# Substitutions in a minibinder for a LysR substrate-binding protein

The target is a LysR family transcriptional regulator substrate-binding protein from Faecalibacterium. Its site spans several strands and the neighboring helices and loops, which the 66-residue binder meets with loops, a short strand and two helices.

Target sequence: MLDGNYDEIREWIIHGQVDCGFLSSIVADDLKFYPLWDDPLCAVFPEGHPLAAHSSVTLPQLFQYPLIIETPGCDNDIQHLMLKCPVKPNISYSFRDDTLIMAFVRSGLGVTISQELVMQAFGCPGVVSRPLEPACCRTLGLAFSKTASSVVSRTLLEYLKSTRQQKDTPQIK

Starting binder: GLPKNLPFPVYIKAVKSPKIRKRFLEAMLDFLKRVREAREKGSTKAFLKAMRDLMDEFAKLEKEEQ

Backbone model:
């Protein structure tokens, strides 16, 4: 199992180095992609931050404060979101590690954008998250080469298609 | 302990042994079923548990292939 960004995993799938990958839809244009999970993006700031008074946060509101982000090329969904915003952020720090980003946020050095999966997976004491307004998600899913025909690929694809065709049928436990 | 720096991205490597490949597929199908159930409940915690359990199973399968 290799650590890689979405672009690296995409290339491994295309060149047949792996059967499939679990990645964001943002890099899946030339793959067979099956959405599995919509992961909300969220604003993150220290406990007691003025933005904590809001039930949701806009990007222009967040960008009033020093921003700490992942190094470019490491989080395509967040980079894409920021490029679409007409207000430019004040990027104060850039790291490759979510743990380090959260440590700097906790210390009061700035705010960040993260994902619900990250916030729940790591348990980030000393910080607060709020939904973005308007709501934004990354779509995570299973991706295959368009020319994939292996037993592994066919078996997984048959299951994914069958589940989608039966989505209106009550699930029996 | 399991690797704690999920969440993503993750790749799924092709396995050459037919016996290990079958167990890999069974783990993947179980994972896909659990993700569908987590999505129906809207439970991010259930999704994360399914992914961590899959990664644990993959780690076991990789050691057996060595």
């Amino acid at each position: 199992m290799l650590d890689g960004n979405y672009d690296e995993i995409r290339e491994w799938i295309i060149h047949g180095q792996v059967d499939c990958g679990f990645l964001s839809s943002i890099v899946a244009d030339d793959l067979k992609f099956y959405p599995l999970w919509d992961d909300p993006l969220c604003a993150v700031f220290p406990e007691g931050h003025p933005l904590a008074a809001h039930s949701s946060v806009t990007l222009p509101q967040l960008f009033q404060y020093p921003l700490i982000i992942e190094t470019p090329g490491c989080d395509n969904d967040i980079q894409h979101l920021m490029l679409k915003c007409p207000v430019k952020p004040n990027i104060s720090y850039s790291f490759r590690d979510d743990t380090l980003i959260m440590a700097f946020v906790r210390s009061g050095l700035g705010v960040t954008i993260s994902q619900e999966l990250v916030m729940q997976a790591f348990g980030c004491p000393g910080v607060v998250s709020r939904p973005l307004e308007p709501a934004c998600c990354r779509t995570l899913g299973l991706a295959f080469s368009k020319t994939a025909s292996s037993v592994v690929s066919r078996t997984l694809l048959e299951y994914l298609k069958s589940t989608r065709q039966q989505k209106d049928t009550p699930q029996i436990k | 302990g399991l690797p704690k720096n999920l969440p993503f991205p993750v790749y799924i490597k092709a396995v050459k042994s037919p016996k290990i490949r079958k167990r890999f597929l069974e783990a993947m199908l179980d994972f896909l079923k659990r993700v569908r159930e987590a999505r129906e409940k809207g439970s991010t915690k259930a999704f994360l548990k399914a992914m961590r359990d899959l990664m644990d199973e993959f780690a076991k399968l990789e050691k057996e292939e060595q």

All structures and binding effects here are model predictions, not experimental findings. Each mutant is made from, and compared with, the best design so far, called the template. Residues belong to the binder unless marked as the target's.

## The helices and flanking loops

Q: A38, in the first helix, packs on target W37. How would binding shift with A38P?

A: It would probably not shift. Proline loses the contact and the pose moves, so this small contact seems dispensable.

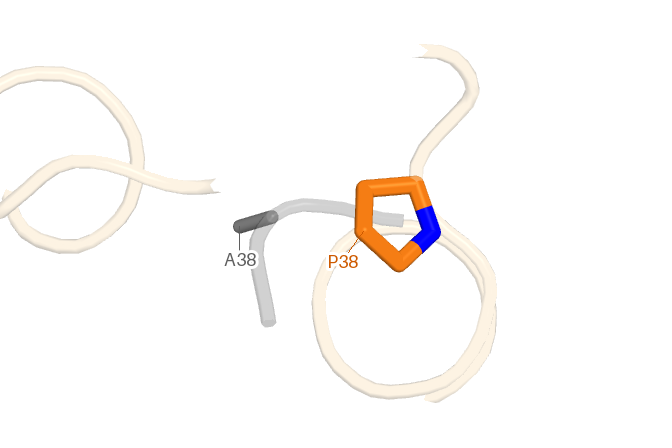
Close-up of A38P, with the old side chain gray and the new orange; target residues, blue in other close-ups, are too distant to appear. Throughout, dashed lines are the polar contacts of just the one model drawn; the text counts only contacts that most of the models share.

Q: In the second helix, K45 grazes target Q120 and R52 hydrogen-bonds to the target's A121 backbone. Do K45R and R52Q make the association less stable?

A: No, predicted stability is about the same. R45 still grazes and Q52 loses contact, suggesting the hydrogen bond adds little.

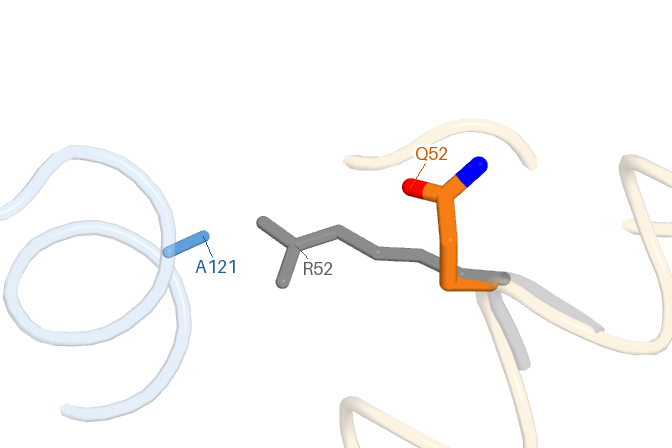
R52Q near target A121.

Q: Loop residue I12 pairs its backbone with target D19 and C20; second-helix E62 brushes target M1. Might the I12R and E62I mutant bind more poorly?

A: No; binding should be similar. In a shifted pose, R12 loses contact while I62 packs on target M1, perhaps compensating.

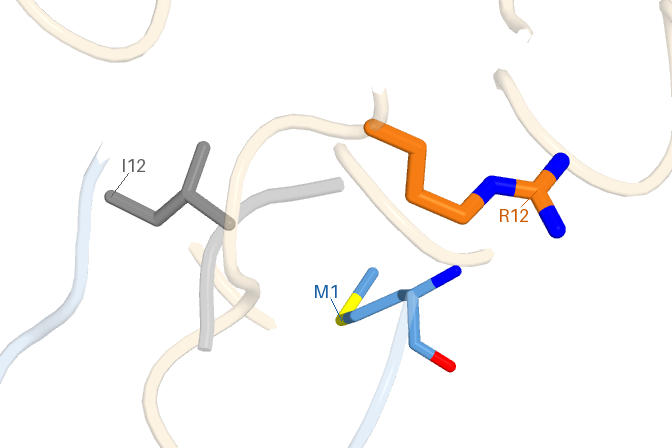
I12R with target M1.

Q: Loop residue L6 skims target A121 and F122; first-helix R36 hydrogen-bonds to target Y159. Say we engineer L6D and R36Y. Gain, loss or no real change?

A: No real change is predicted. D6 forms a salt bridge with target R138, and Y36 packs on target L36, Y159 and T163. Contacts lost by P9 may offset these.

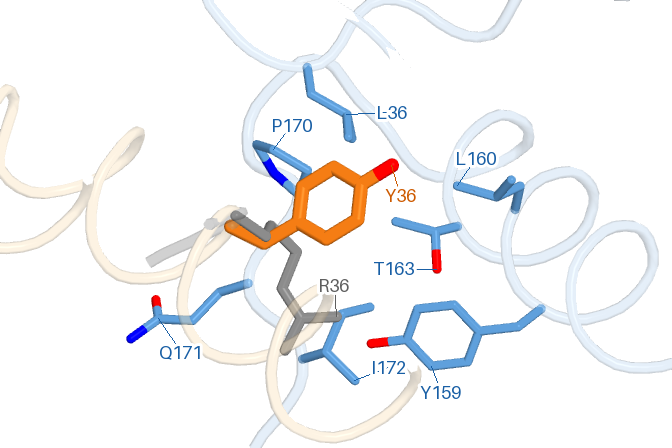
R36Y near target L36, Y159 and T163.

Q: First-helix R39 rests on target W37, and second-helix L48 on target L117, Q120 and A121. How would binding shift with R39A and L48I?

A: Probably very little. Both new residues keep those partners, so smaller or differently branched side chains apparently suffice here.

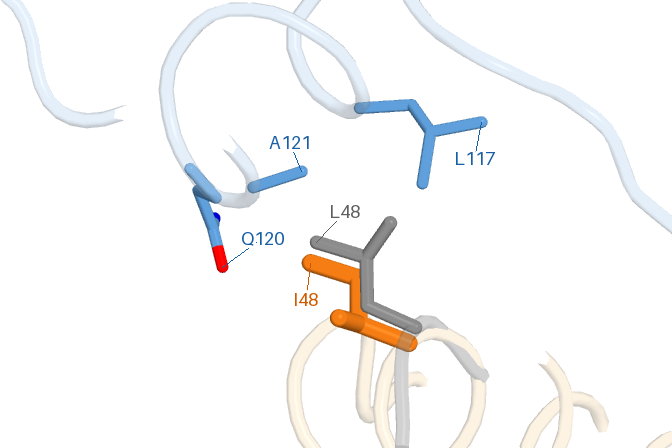
L48I against target L117, Q120 and A121.

Q: First-helix L32 sits among target L36, L142, Y159 and L160, while E62 brushes target M1. Do L32W and E62Y destabilize the association?

A: Yes, it is predicted to become far less stable. W32 loses target L142 and Y159 and reaches T163, Y62 makes no lasting contact, and the pose moves. Tryptophan may be too large for this hydrophobic pocket, though neither substitution is tested alone.

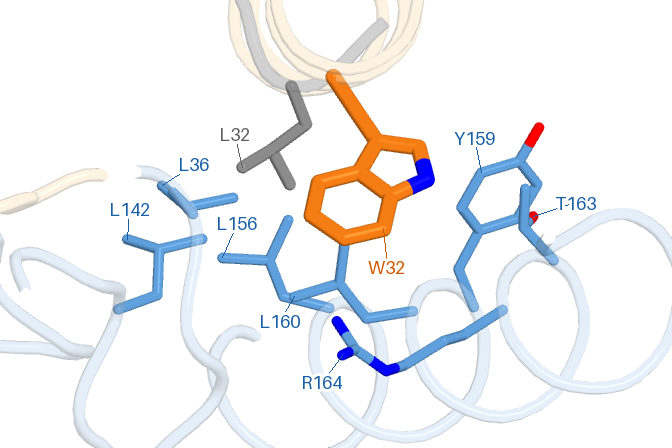
L32W near target L36, L142, Y159 and L160.

## The strand and its surroundings

Q: Strand residue P9 packs on target N5, Y6 and I9; R52 bonds to the target's A121 backbone. Might the P9K and R52K mutant bind more poorly?

A: No; similar binding is expected. K9 finds target W12, K52 loses contact, and V10 trades backbone pairing with target F22 for packing on C20. The strand seems able to settle in several ways.

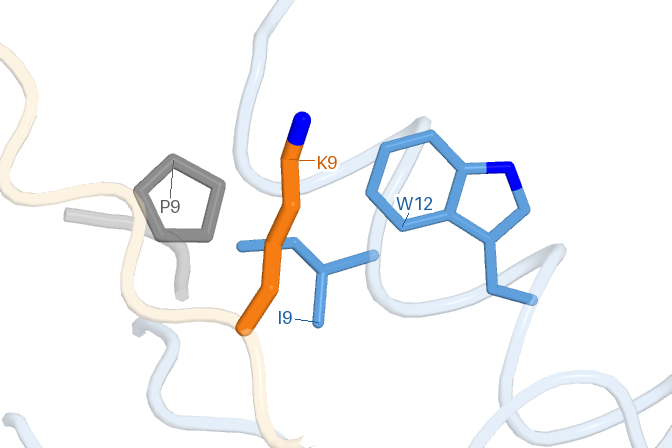
P9K with target I9 and W12.

Q: First-helix F24 only grazes target V152. Say we introduce F24Y. Gain, loss or neither?

A: Neither, by prediction. Tyrosine holds no contact, consistent with a peripheral position.

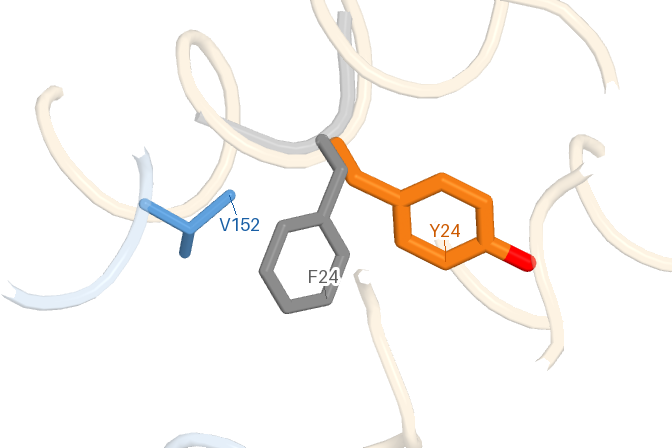
F24Y near target V152.

Q: I12 packs on target C20 and pairs with the backbone there. How would binding shift with I12Q alone?

A: It would likely stay level. Glutamine merely skims target Q17, V18, D19 and the N-terminus, but new contacts, including V10 on target C20, may compensate.

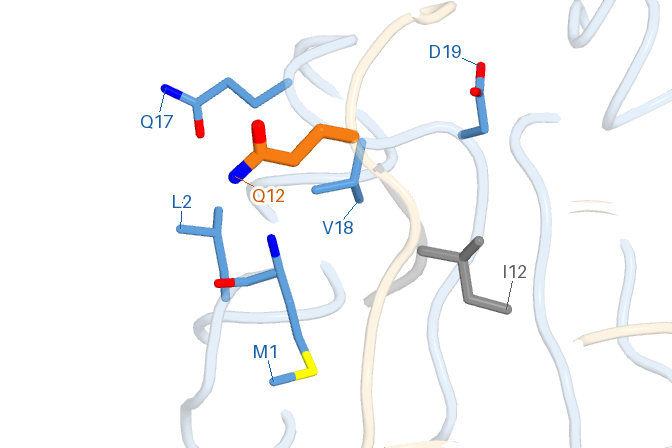
I12Q near target Q17, V18 and D19.

Q: Strand residue F8 packs on target F22, L117 and L140. Does F8L make the association less stable?

A: No, computed stability is much the same. Leucine keeps target F22 and adds Y6, while L6 takes up target L117. Hydrophobic neighbors seem able to share this surface.

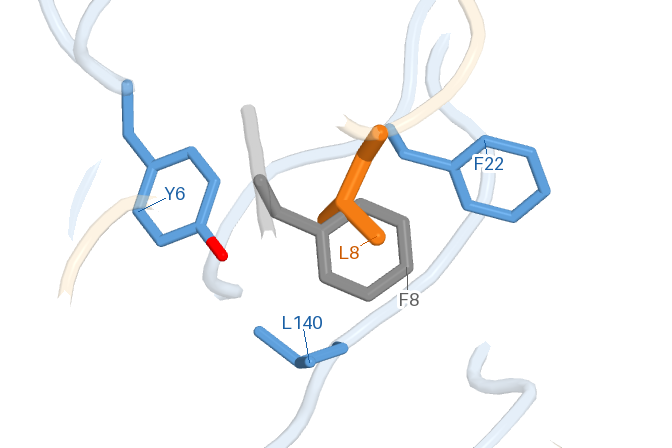
F8L with target Y6, F22 and L140.

Q: I12 lies against target C20, and second-helix F47 spans target F22, W37 and L117. Might the I12W and F47I mutant bind more poorly?

A: Yes, poorer binding is expected. W12 packs on target D19, C20 and L156 without backbone pairing, and I47 keeps only target W37. Earlier mutants tolerate losing that pairing, so the missing ring at 47 or the bulk at 12 is a likelier cause.

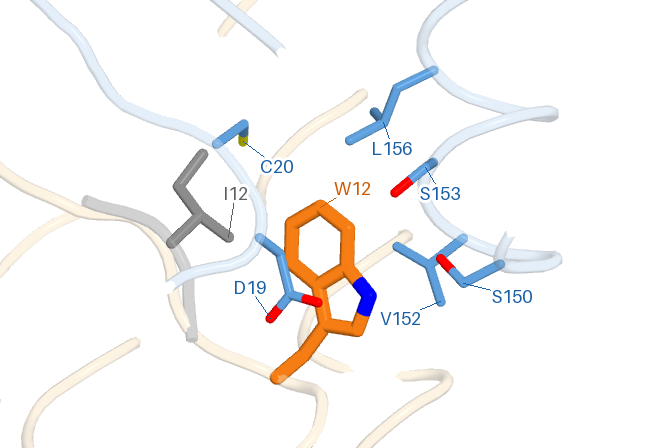
I12W near target D19, C20 and L156.

## The loops and the first helix

Q: Loop residue Y11 hydrogen-bonds to the target's M1 and L2 backbone and packs on its I9, W12 and V18; R36 bonds to target Y159. Say we engineer Y11D and R36F. Gain, loss or no real change?

A: A predicted gain, and this mutant becomes the template. F36 packs on target L36, Y159, L160 and T163, while D11 keeps only target V18 and sits near the like-charged target D19. The pose shifts, and N5's backbone bonds to target R138. A ring suits the largely hydrophobic patch around 36, but the R36Y mutant showed no gain, so removing Y11 may matter too. Neither substitution can be credited alone.

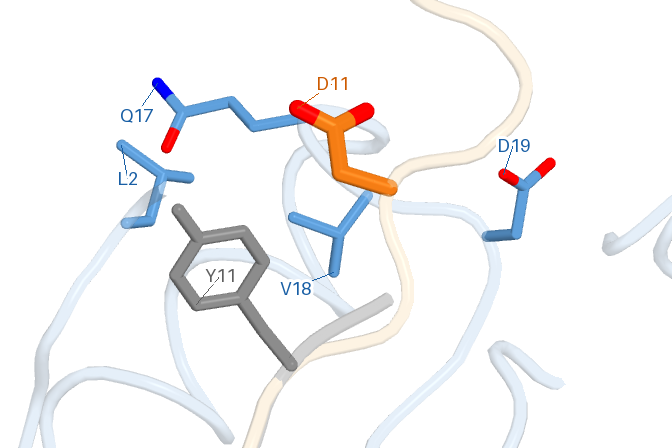
Y11D near target V18 and D19.

Q: R39 now hydrogen-bonds to the target's P35 backbone and packs on its L36 and W37. How would binding shift with R39F?

A: It would likely weaken. Phenylalanine keeps only target W37, and N5's bond to target R138 disappears. Losing arginine's hydrogen bond may explain this, since that bond was absent from the template that tolerated R39A.

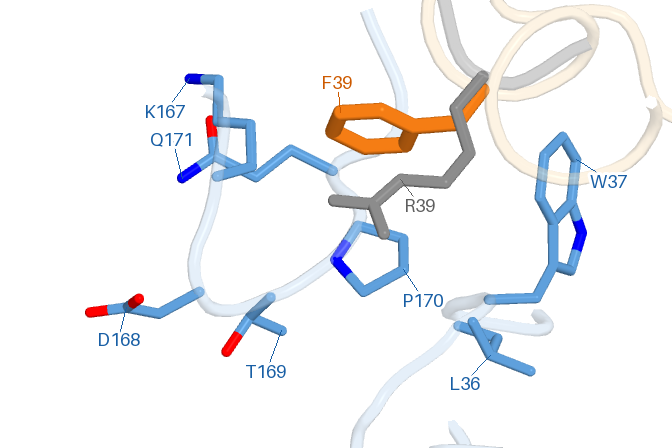
R39F near target L36 and W37.

Q: Loop residue P7 now packs on target Y6 and I9. Does P7A make the association less stable?

A: No, it is predicted to become more stable, and P7A joins the template. Alanine packs on target Y6 and L23, N5 gains another hydrogen bond to target R138, and F31 reaches target F22. Removing proline's rigid ring probably lets the loop settle more closely.

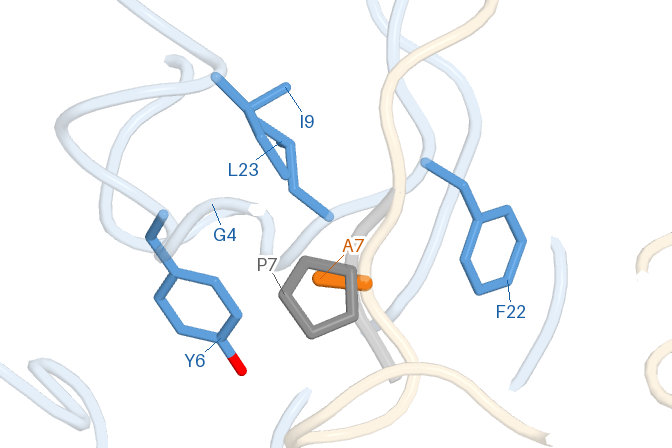
P7A near target Y6, I9 and L23.

Q: Loop residue K4 bonds to the target's R96 backbone, and second-helix M55 packs on target M1. Might the K4P and M55F mutant bind more poorly?

A: No; binding should be similar. P4 only brushes target D3 and F55 keeps target M1, so the lysine's bond seems expendable.

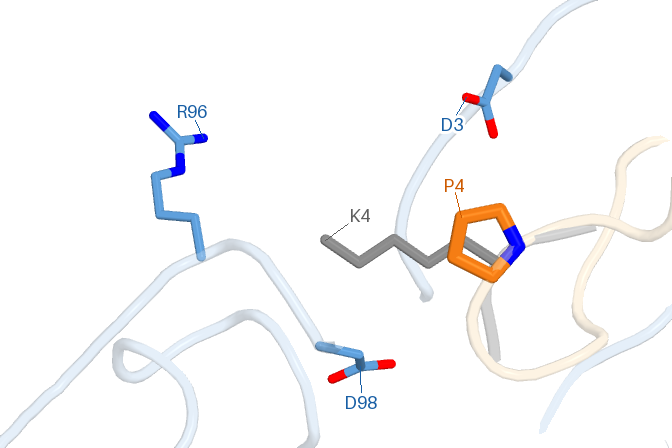
K4P near target D3, R96 and D98.

## The second helix and its neighbors

Q: L48 packs on target L117, Q120 and A121. Say we introduce L48M. Gain, loss or neither?

A: No real change is expected. Methionine retains only target L117, which may be hydrophobic contact enough.

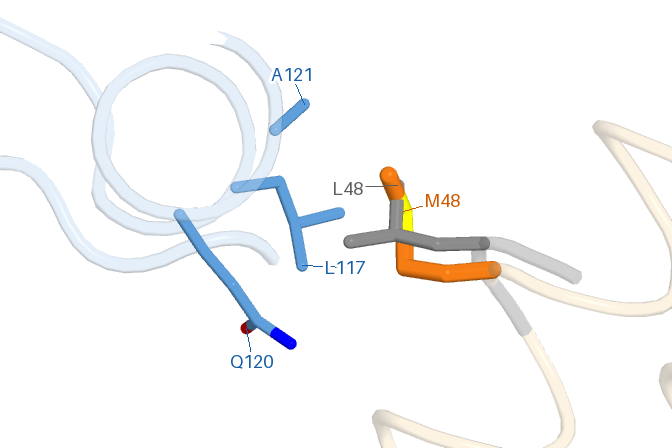
L48M with target L117, Q120 and A121.

Q: A38 touches target W37, and E62 now packs on target M1 and bonds to its backbone. How would binding shift with A38S and E62Q?

A: It would probably hold steady. Serine keeps the packing and glutamine the hydrogen bond, which apparently needs no charge.

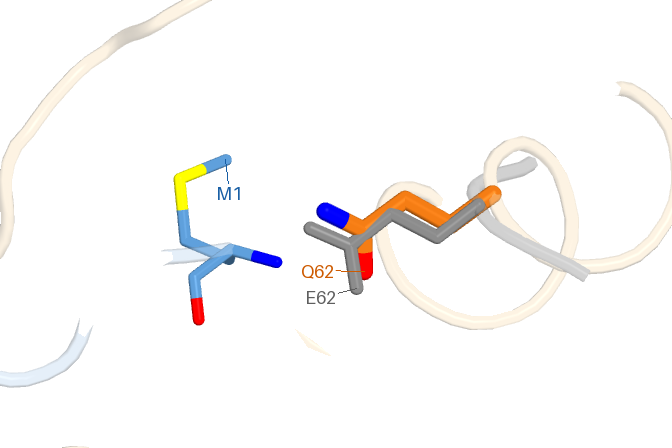
E62Q beside target M1.

Q: K45 grazes target Q120. Does K45D destabilize the association?

A: No, modelled stability is about the same. Aspartate hydrogen-bonds to target Q120, but such edge bonds probably compete with water and add little.

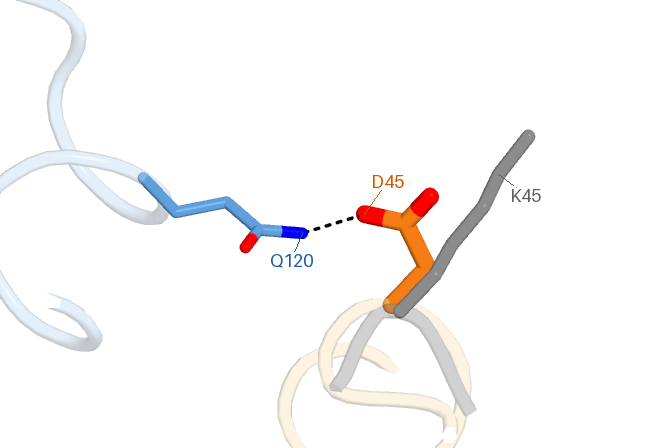
K45D beside target Q120.

## What the target wants

The best design carries P7A, Y11D and R36F. It has a confidently modelled interface and is predicted to bind far better than the starting binder.

Final binder: GLPKNLAFPVDIKAVKSPKIRKRFLEAMLDFLKRVFEAREKGSTKAFLKAMRDLMDEFAKLEKEEQ

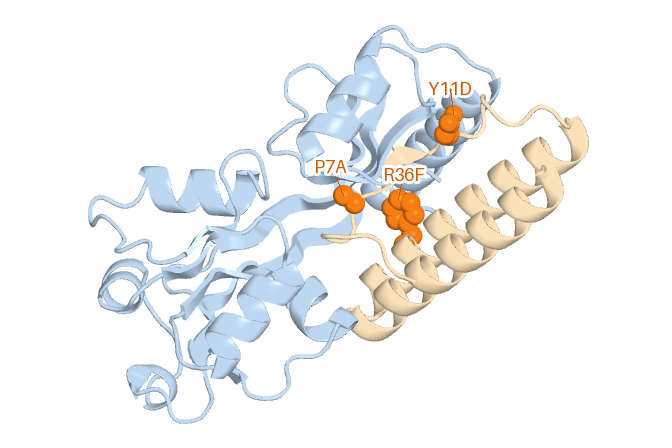
The final complex, with the target pale blue, the binder pale orange and the changed side chains as orange spheres.

The predictions favor a strand paired with the target's backbone, here through F8 with target F22 and V10 with target D19 and C20. Just before it, they favor alanine over proline at 7, with polar N5 bonding to target R138. Aspartate at 11 is accepted, though its own benefit is unproven.

On the helices, they favor hydrophobic coverage: L25, L29, L32 and F36 along the target helix bearing L156, Y159 and L160, and F47 across target F22, W37 and L117. Leucine, isoleucine or methionine suits 48, and arginine at 39 supplies a hydrogen bond to the target's backbone. Positions 24, 38, 45 and 52 tolerate the changes tried.

The predictions argue against phenylalanine at 39 and against the pairs L32W with E62Y and I12W with F47I, where the individual blame remains unresolved.